Mutating a helical minibinder against an SCP2 domain-containing protein

The starting design was a 63-residue minibinder whose first and third helices, along with an acidic loop, rested against an SCP2 domain-containing protein from Methylobacteriaceae. All structures and outcomes described here came from computation, and none was checked by experiment.

Target sequence: MSPGETRPEPSEADILERLLDVPELSRAAMRETPMRRFVDVECLVGTFRAGVHLSIRSGEVVAAEPGPILMRSWRFAYRATPEAWQEHWRSVPRAGFHDLLAMTKRRVATLEGDLHPFLANLQFFKDLLALPRAERPGGAA

Starting binder sequence: SYNDIIRYLKDFVASFDDDDDDENRRLLEELMKKVSEGRKKGISPAELFDEALKIIERFLQSR

Backbone model:
Amino acid sequence: MSPGETRPEPSEADILERLLDVPELSRAAMRETPMRRFVDVECLVGTFRAGVHLSIRSGEVVAAEPGPILMRSWRFAYRATPEAWQEHWRSVPRAGFHDLLAMTKRRVATLEGDLHPFLANLQFFKDLLALPRAERPGGAA
Amino acid sequence: SYNDIIRYLKDFVASFDDDDDDENRRLLEELMKKVSEGRKKGISPAELFDEALKIIERFLQSR
């Protein structure tokens, strides 16, 4: 137990909002360092209570939609606690929170579904889901 | 290539950043044995990679 720790708790809504920014963050990263990837997959990323459906076509995130949507299929889901996402997105995350697989070992994240597209494109997803780590000014007023 | 698969598997296991669980060490040993045996049998790198990923998937789903 860590007595005396008083950091603000991340809200689930804030985590999901940051995941909804992934298409724009991915486009910005592609403009700076263009590369082609042959990744075509529907996946769900989020917390254990809610998530964002990401549609990926040829390595481009073409849609991000709040979910889960009952009739929307996905190949795999990666879920983590809001606290784990917040730590993952710090500029220098603590050990055990810096890597998607390390977070599953700590039992603060889970993988579900058909894991082949995730595993076959592992570095792509590690890079993609780390994109919110780059600080961005707040959105609209 | 076979060397690309070996590098992937070592990096995958290292991603857990955890030295206090022999499961990860045993998984790497199993994966390396699978690659070595498949290479001797002439299994293509693509097919061998898919087989290795199935082992990994089972490992992740059993935890």
């Amino acid at each position: 137990m860590s007595p005396g720790e008083t950091r603000p708790e991340p809200s689930e809504a804030d985590i999901l909002e940051r995941l909804l920014d992934v298409p724009e963050l991915s486009r910005a990263a592609m403009r700076e360092t263009p590369m082609r990837r042959f990744v075509d997959v529907e996946c769900l990323v989020g917390t254990f209570r809610a998530g964002v459906h990401l549609s990926i076509r040829s390595g481009e995130v073409v849609a991000a939609e709040p979910g889960p949507i009952l009739m929307r299929s996905w190949r795999f889901a990666y879920r983590a606690t809001p606290e784990a996402w917040q730590e993952h997105w710090r500029s220098v995350p603590r050990a055990g929170f810096h890597d998607l697989l390390a977070m599953t070992k700590r039992r603060v994240a889970t993988l579900e579904g058909d894991l082949h597209p995730f595993l076959a494109n592992l570095q792509f997803f590690k890079d993609l889901l780390a994109l919110p780590r780059a600080e961005r000014p707040g959105g609209a007023a | 290539s076979y060397n690309d698969i070996i590098r992937y598997l070592k990096d995958f296991v290292a991603s857990f950043d955890d030295d206090d669980d022999d499961e990860n060490r045993r998984l790497l040993e199993e994966l390396m044995k699978k690659v070595s045996e498949g290479r001797k049998k002439g299994i293509s790198p693509a097919e061998l990679f898919d087989e290795a990923l199935k082992i990994i998937e089972r490992f992740l789903q059993s935890r």

The binder's first helix lay against target Leu101 and Leu122, and its third helix covered target Leu115, His116, Leu119 and Ala120. At the edge of this largely hydrophobic patch, binder Asp18 and Asp21 formed salt bridges with target Lys105. Each candidate was made from the best design so far and compared with it. All mutations were in the binder.

The first candidate, I56E, replaced a third-helix isoleucine that packed against target Leu119. The predicted result was a large loss of binding relative to the starting design. No reliable bound arrangement emerged, probably because a carboxylate is costly to bury beside a leucine.

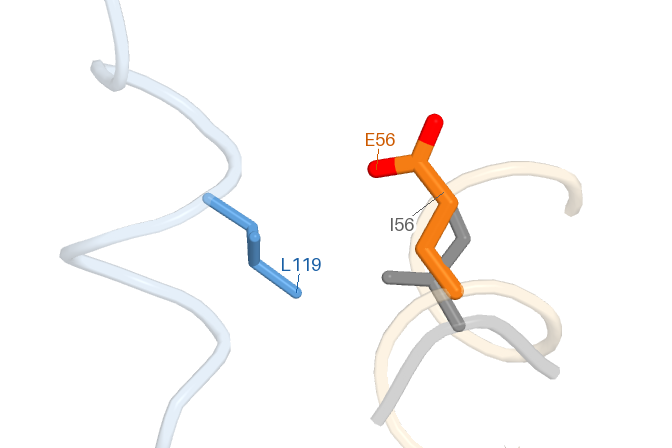
Close-up of I56E near target Leu119, with the old side chain in gray, the new one in orange and target residues in blue. These views use one predicted model apiece and draw its polar contacts as dashes; a bond that most other predictions lack is treated as absent in the text.

In D18E/Q61I/R63Q, binder Asp18 had paired with target Lys105, Gln61 had grazed target Gly113 and Leu115, and Arg63 had lain against Lys105 despite their like charges. Binding was expected to deteriorate. Gln63 made a backbone hydrogen bond to target Arg107 and binder Asn24 reached Lys105, but neither Glu18 nor Ile61 held a contact. The lost salt bridge may have outweighed relief of the repulsion.

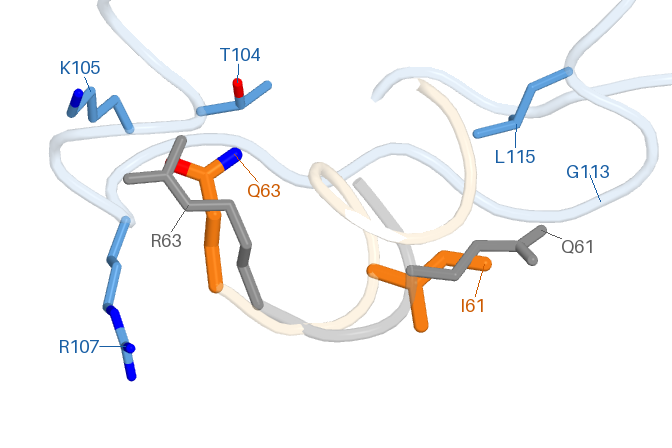
Close-up of R63Q and Q61I with target Lys105, Arg107, Gly113 and Leu115.

D50N/E57T/L60M altered the third helix. Asp50 had hydrogen-bonded to target His116, Glu57 had held the side chain and backbone of target Leu115 near the acidic Asp114, and Leu60 had touched target Leu115 and Leu119. On examination, the mutations did not move predicted binding. Asn50 kept the hydrogen bond, suggesting that it needed no charge. Thr57 kept only the packing, while Met60 reached further, to target Leu101 and Leu111.

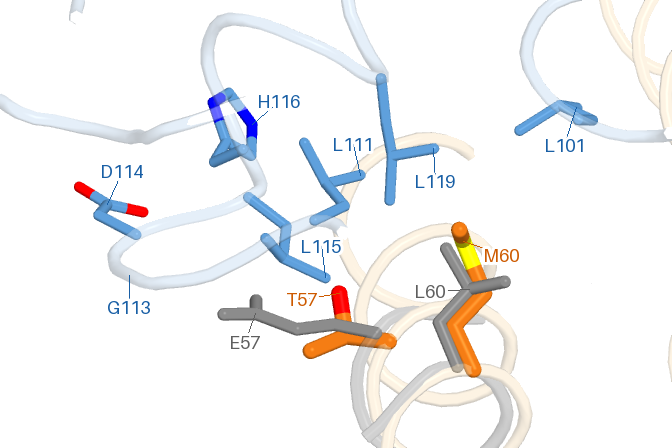
Close-up of L60M and E57T with target Leu101, Leu111, Asp114, Leu115 and Leu119.

Next came E29R/L60I/Q61H. Binder Glu29, in the second helix, had no regular contact, Leu60 sat on target Leu115 and Leu119, and Gln61 was at the fringe. The prediction was reduced binding. Ile60 kept both leucines and His61 packed on Leu115, but binder Ser15 lost target Leu101 and Lys126. That shift in the first helix may explain the loss, though no single mutation could be blamed.

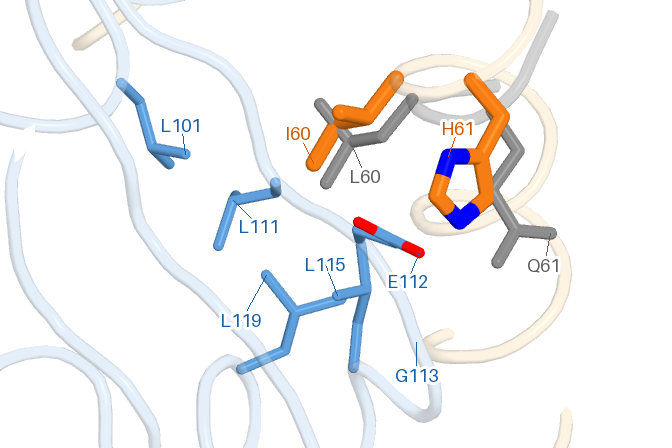
Close-up of L60I and Q61H with target Gly113, Leu115 and Leu119.

Y8M/D18W/D21E replaced the binder tyrosine that touched target Leu122 and hydrogen-bonded to the Leu119 backbone, plus both aspartates paired with target Lys105. Modelled binding showed a large loss, with no dependable placement on the target. Methionine lacks the tyrosine hydroxyl and tryptophan cannot form a salt bridge, so separate polar anchors may have failed together.

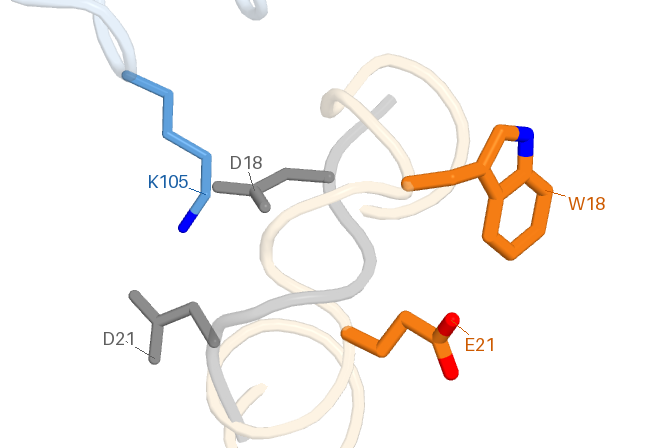
Close-up of D18W and D21E with target Lys105.

For D50E/I56V/R63Q, the original residues had contacted target His116, Leu119 and Lys105, respectively. Binding was predicted to persist about unchanged. Glu50 kept the histidine hydrogen bond and added packing, Val56 still met Leu119, and Gln63 only brushed Lys105. Small gains and losses may have cancelled, and the starting design stayed in place.

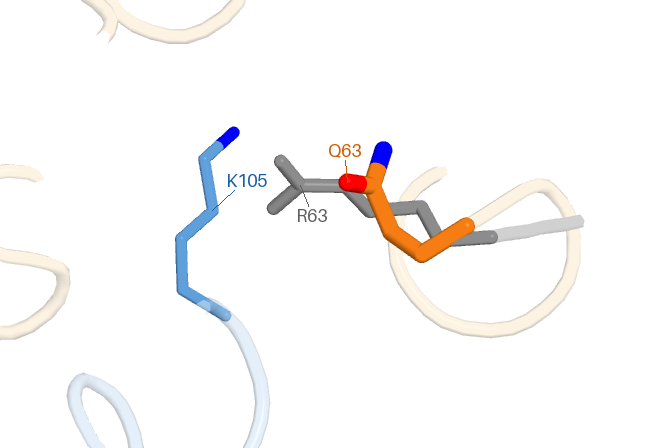
Close-up of R63Q with target Lys105.

S15E/D18E/E57W changed binder Ser15, which packed on target Leu101 and hydrogen-bonded to Lys126, along with Asp18 at target Lys105 and Glu57 at target Leu115. Together the mutations severely impaired predicted binding. The model settled on no convincing complex. Every replacement was larger, so crowding was a plausible cause.

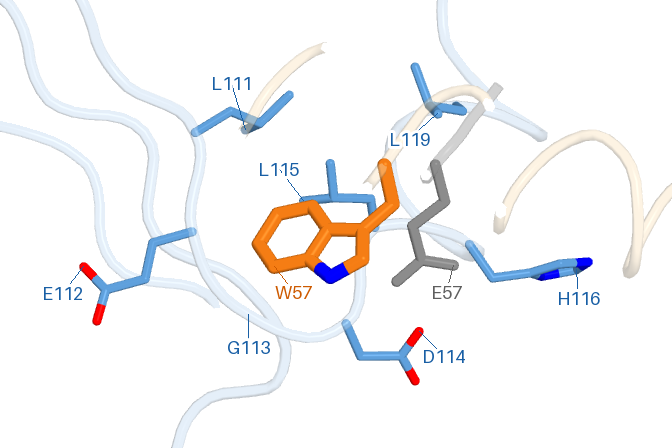
Close-up of E57W with target Asp114, Leu115, His116 and Leu119.

N24L replaced a second-helix asparagine that had no lasting contact with the target. The computed verdict was enhanced binding, and this became the best design so far. Leu24 had no lasting contact either, so the interface did not explain the gain. Leucine favors helices more than asparagine does and may have steadied the binder.

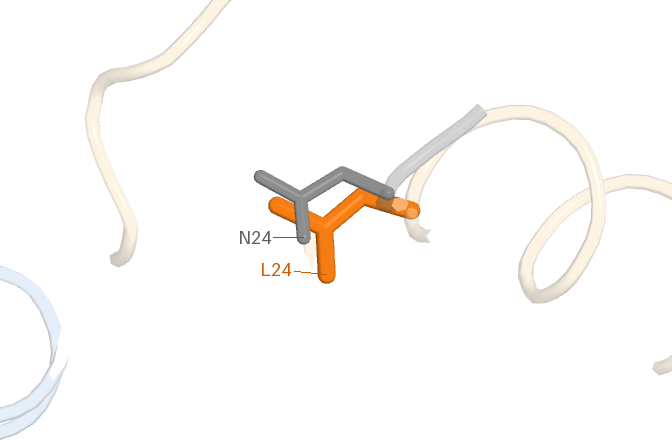
Close-up of N24L, with no target residue near enough to be drawn.

On that background came S15D/F49I/I56V. Besides its earlier contacts, binder Ser15 now shared a backbone hydrogen bond with target Ala102, while Phe49 covered target Ala120 and Ile56 covered Leu119. The predicted result was a large loss against the best design so far, and the binder could not be placed reliably. A charge beside target Leu101, combined with smaller hydrophobic side chains, may have loosened both helices.

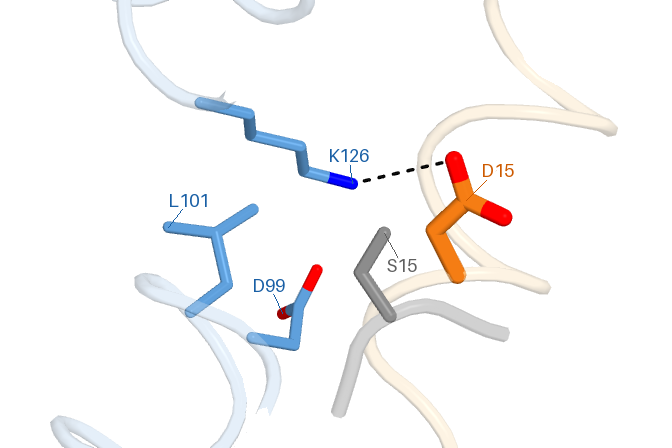
Close-up of S15D with target Asp99, Leu101 and Lys126.

I56V was then tried alone, trimming a methyl group from the side chain against target Leu119. Binding was expected to weaken. Val56 still touched Leu119, while binder Tyr8 traded its packing on target Leu122 for backbone hydrogen bonds. Isoleucine probably filled the space better, a cost that other mutations or the different background could have masked earlier.

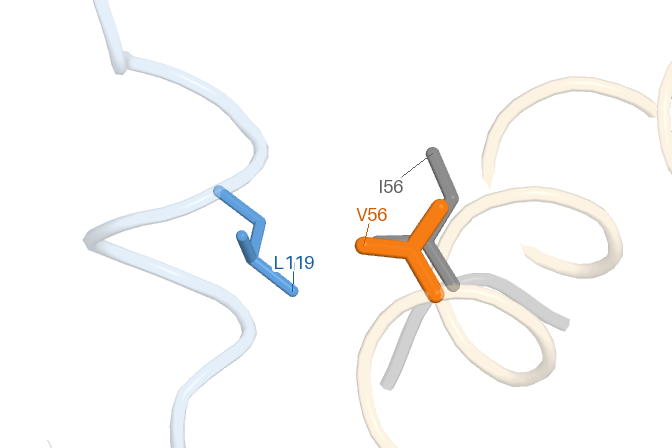
Close-up of I56V with target Leu119.

In I56V/E57A/Q61K, binder Ile56 had packed on target Leu119, Glu57 had held Leu115, and Gln61 had hydrogen-bonded to the target's Gly113 backbone. This combination sharply impaired modelled binding. Lys61 kept its hydrogen bond and added packing on Leu115, Val56 stayed on Leu119, and Ala57 only skimmed those leucines. Shrinking two neighbors at once may have left the third helix underpacked.

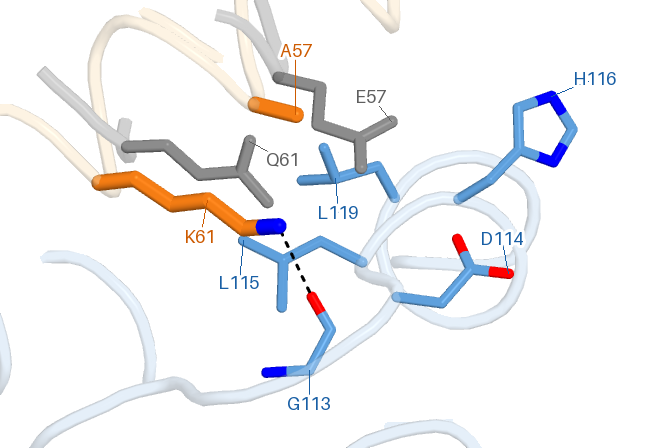
Close-up of E57A and Q61K with target Gly113, Asp114, Leu115 and Leu119.

S15V replaced the first-helix serine that contacted target Leu101, Ala102 and Lys126. The prediction was reduced binding. Val15 packed on target Asp99 instead, and the binder's acidic loop lost packing against target His98 and Lys105. Valine is branched and lacks a hydroxyl, which suggested that this site preferred a small hydrogen-bonding residue.

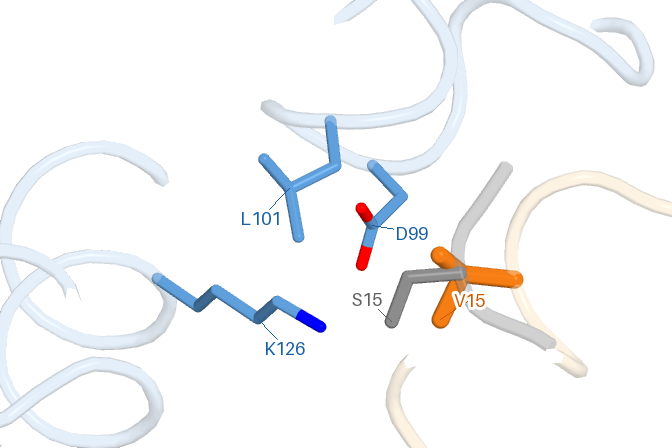
Close-up of S15V with target Asp99, Leu101 and Lys126.

In F12I/K54A/Q61K, binder Phe12 had packed on target Leu101, Lys54 had no regular partner, and Gln61 had bonded to the Gly113 backbone. Predicted binding showed a gain, and all three mutations were carried forward. Ile12 lightly touched target Leu101, Leu119 and Leu122, Ala54 made no steady contact, and Lys61 added packing on Leu115. Binder Tyr8 gave up packing on Leu122 but gained it on Leu119, with hydrogen bonds to the Ala120 and Leu122 backbones. The first helix may have seated better, although similar tyrosine bonds had also accompanied losses.

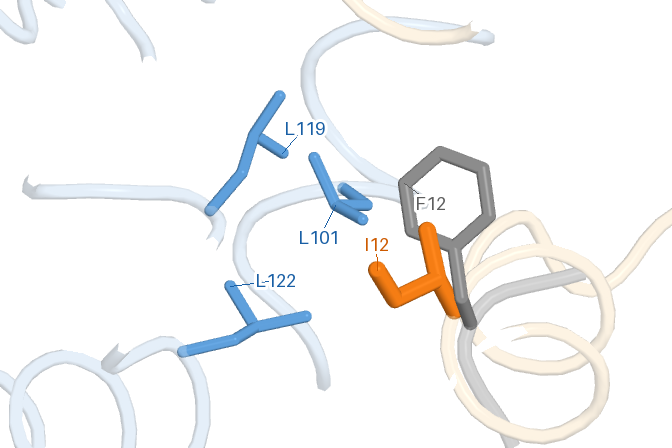
Close-up of F12I with target Leu101, Leu119 and Leu122.

E23D/E57A/R63L followed. Binder Glu23 had no steady contact, Glu57 held target Leu115 close to Asp114, and Arg63 lay against target Lys105. Binding was predicted to improve, making this the best design so far. Asp23 stayed clear of the target, Ala57 packed on Leu115, and Leu63 packed on target Thr104 and Lys105. Binder Phe16 and Asp17 gained backbone hydrogen bonds to target Arg106, and Asp17 also formed a salt bridge with it. Removing like-charge repulsions plausibly helped, and this time Ala57 had the full-sized Ile56 beside it.

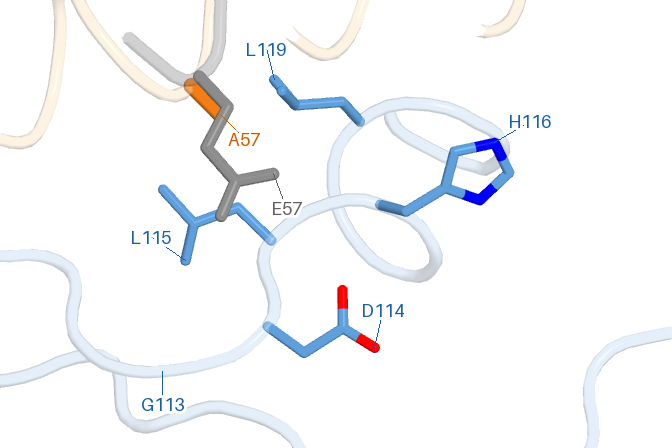
Close-up of E57A with target Asp114, Leu115 and Leu119.

D17Y/L53S/L60W altered well-connected positions. Binder Asp17 engaged target His98 and Arg106, Leu53 covered target His116, Leu119 and Ala120, and Leu60 now nestled among target Leu101, Leu111, Leu115 and Leu119. The mutations greatly impaired computed binding, and no credible complex was found. A lost salt bridge, a gap left by serine and crowding by tryptophan could each have contributed.

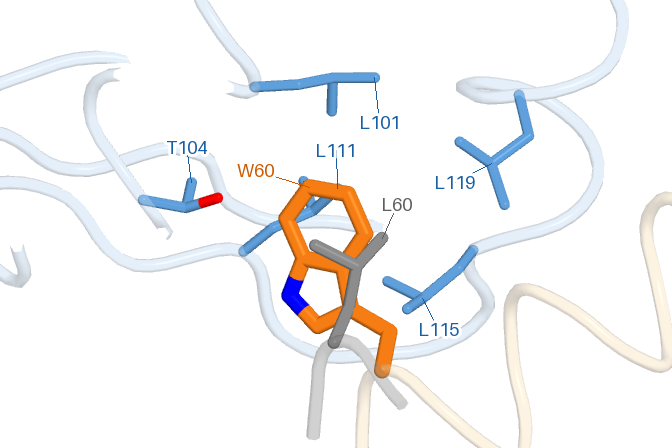
Close-up of L60W with target Leu101, Leu111, Leu115 and Leu119.

D17F/L53R/L60K replaced the same aspartate at target Arg106 and the same leucines on the hydrophobic patch. The prediction was greatly reduced binding, again without a trustworthy bound arrangement. Phenylalanine could not supply the salt bridge, and arginine and lysine would have brought charge onto a nonpolar surface.

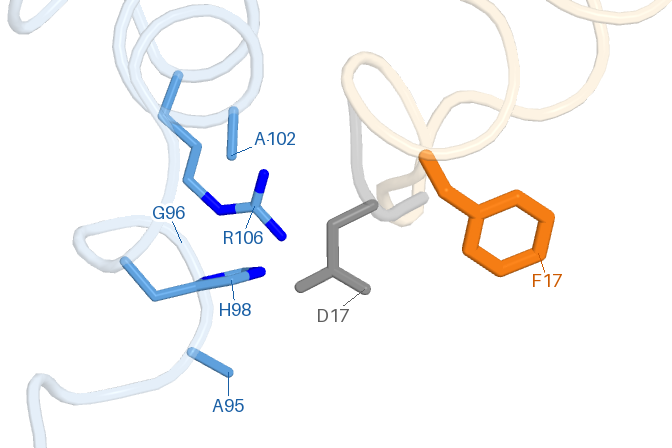
Close-up of D17F, laid onto the earlier design's pose, with target His98, Ala102 and Arg106.

In I12L/I56V/L60I, binder Ile12 had brushed target Leu101, Leu119 and Leu122, Ile56 had packed on Leu119, and Leu60 had filled the leucine cluster. The predicted result was parity with the best design so far. Leu12 packed on Leu101 and Leu122, Val56 kept Leu119, and Ile60 lost Leu101. Firmer packing at position 12 may have offset thinner packing on the third helix, and the mutations were not kept.

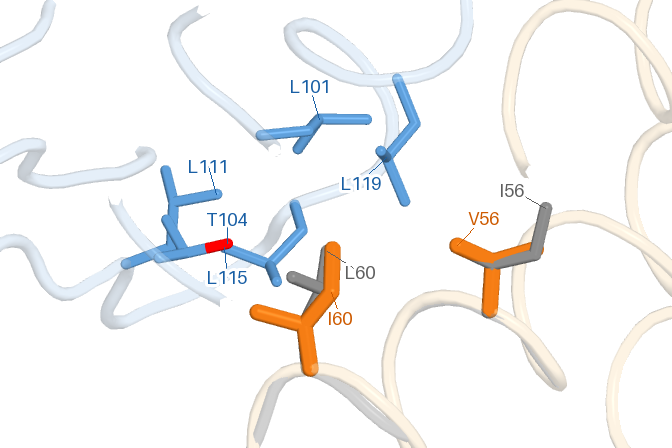
Close-up of L60I and I56V with target Leu101, Leu111, Leu115 and Leu119.

The best design overall therefore carried F12I/E23D/N24L/K54A/E57A/Q61K/R63L. Its modelled interface was confident, with Leu24 now packing on target Lys105, and its predicted binding was far better than that of the start.

Final binder sequence: SYNDIIRYLKDIVASFDDDDDDDLRRLLEELMKKVSEGRKKGISPAELFDEALAIIARFLKSL

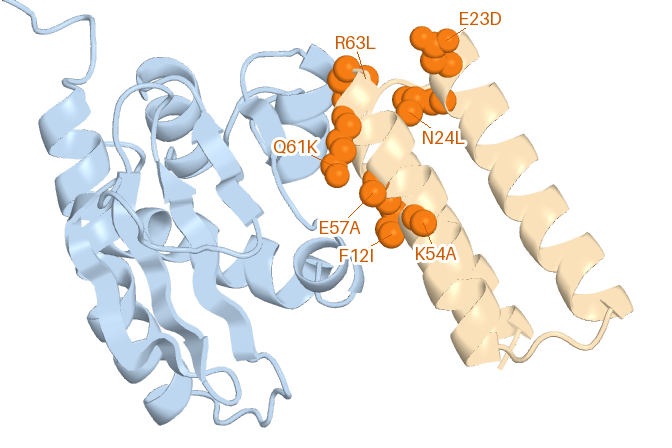
The whole final complex, with the target in pale blue, the binder in pale orange and side chains that differ from the start as orange spheres.

For this target, the predictions favored medium-sized hydrophobic side chains over its Leu101, Leu111, Leu115 and Leu119, supplied by binder Leu53, Ile56 and Leu60, with Phe16 on target Leu101 and Phe49 on Ala120. Around that core they favored binder Tyr8 bonding to the target backbone, a small Ser15 reaching target Lys126, and aspartates at 17, 18 and 21 facing target Arg106 and Lys105. Position 50 tolerated several hydrogen-bonding partners for target His116. Leucine at 24 helped on its own, while Ile12, Ala57, Lys61 and Leu63 were supported only in combination. The predictions argued against charge or great bulk on the leucine patch, shrinking position 56, enlarging position 15 and giving up the loop's salt bridges, and they hinted that like charges were best kept away from target Asp114 and Lys105.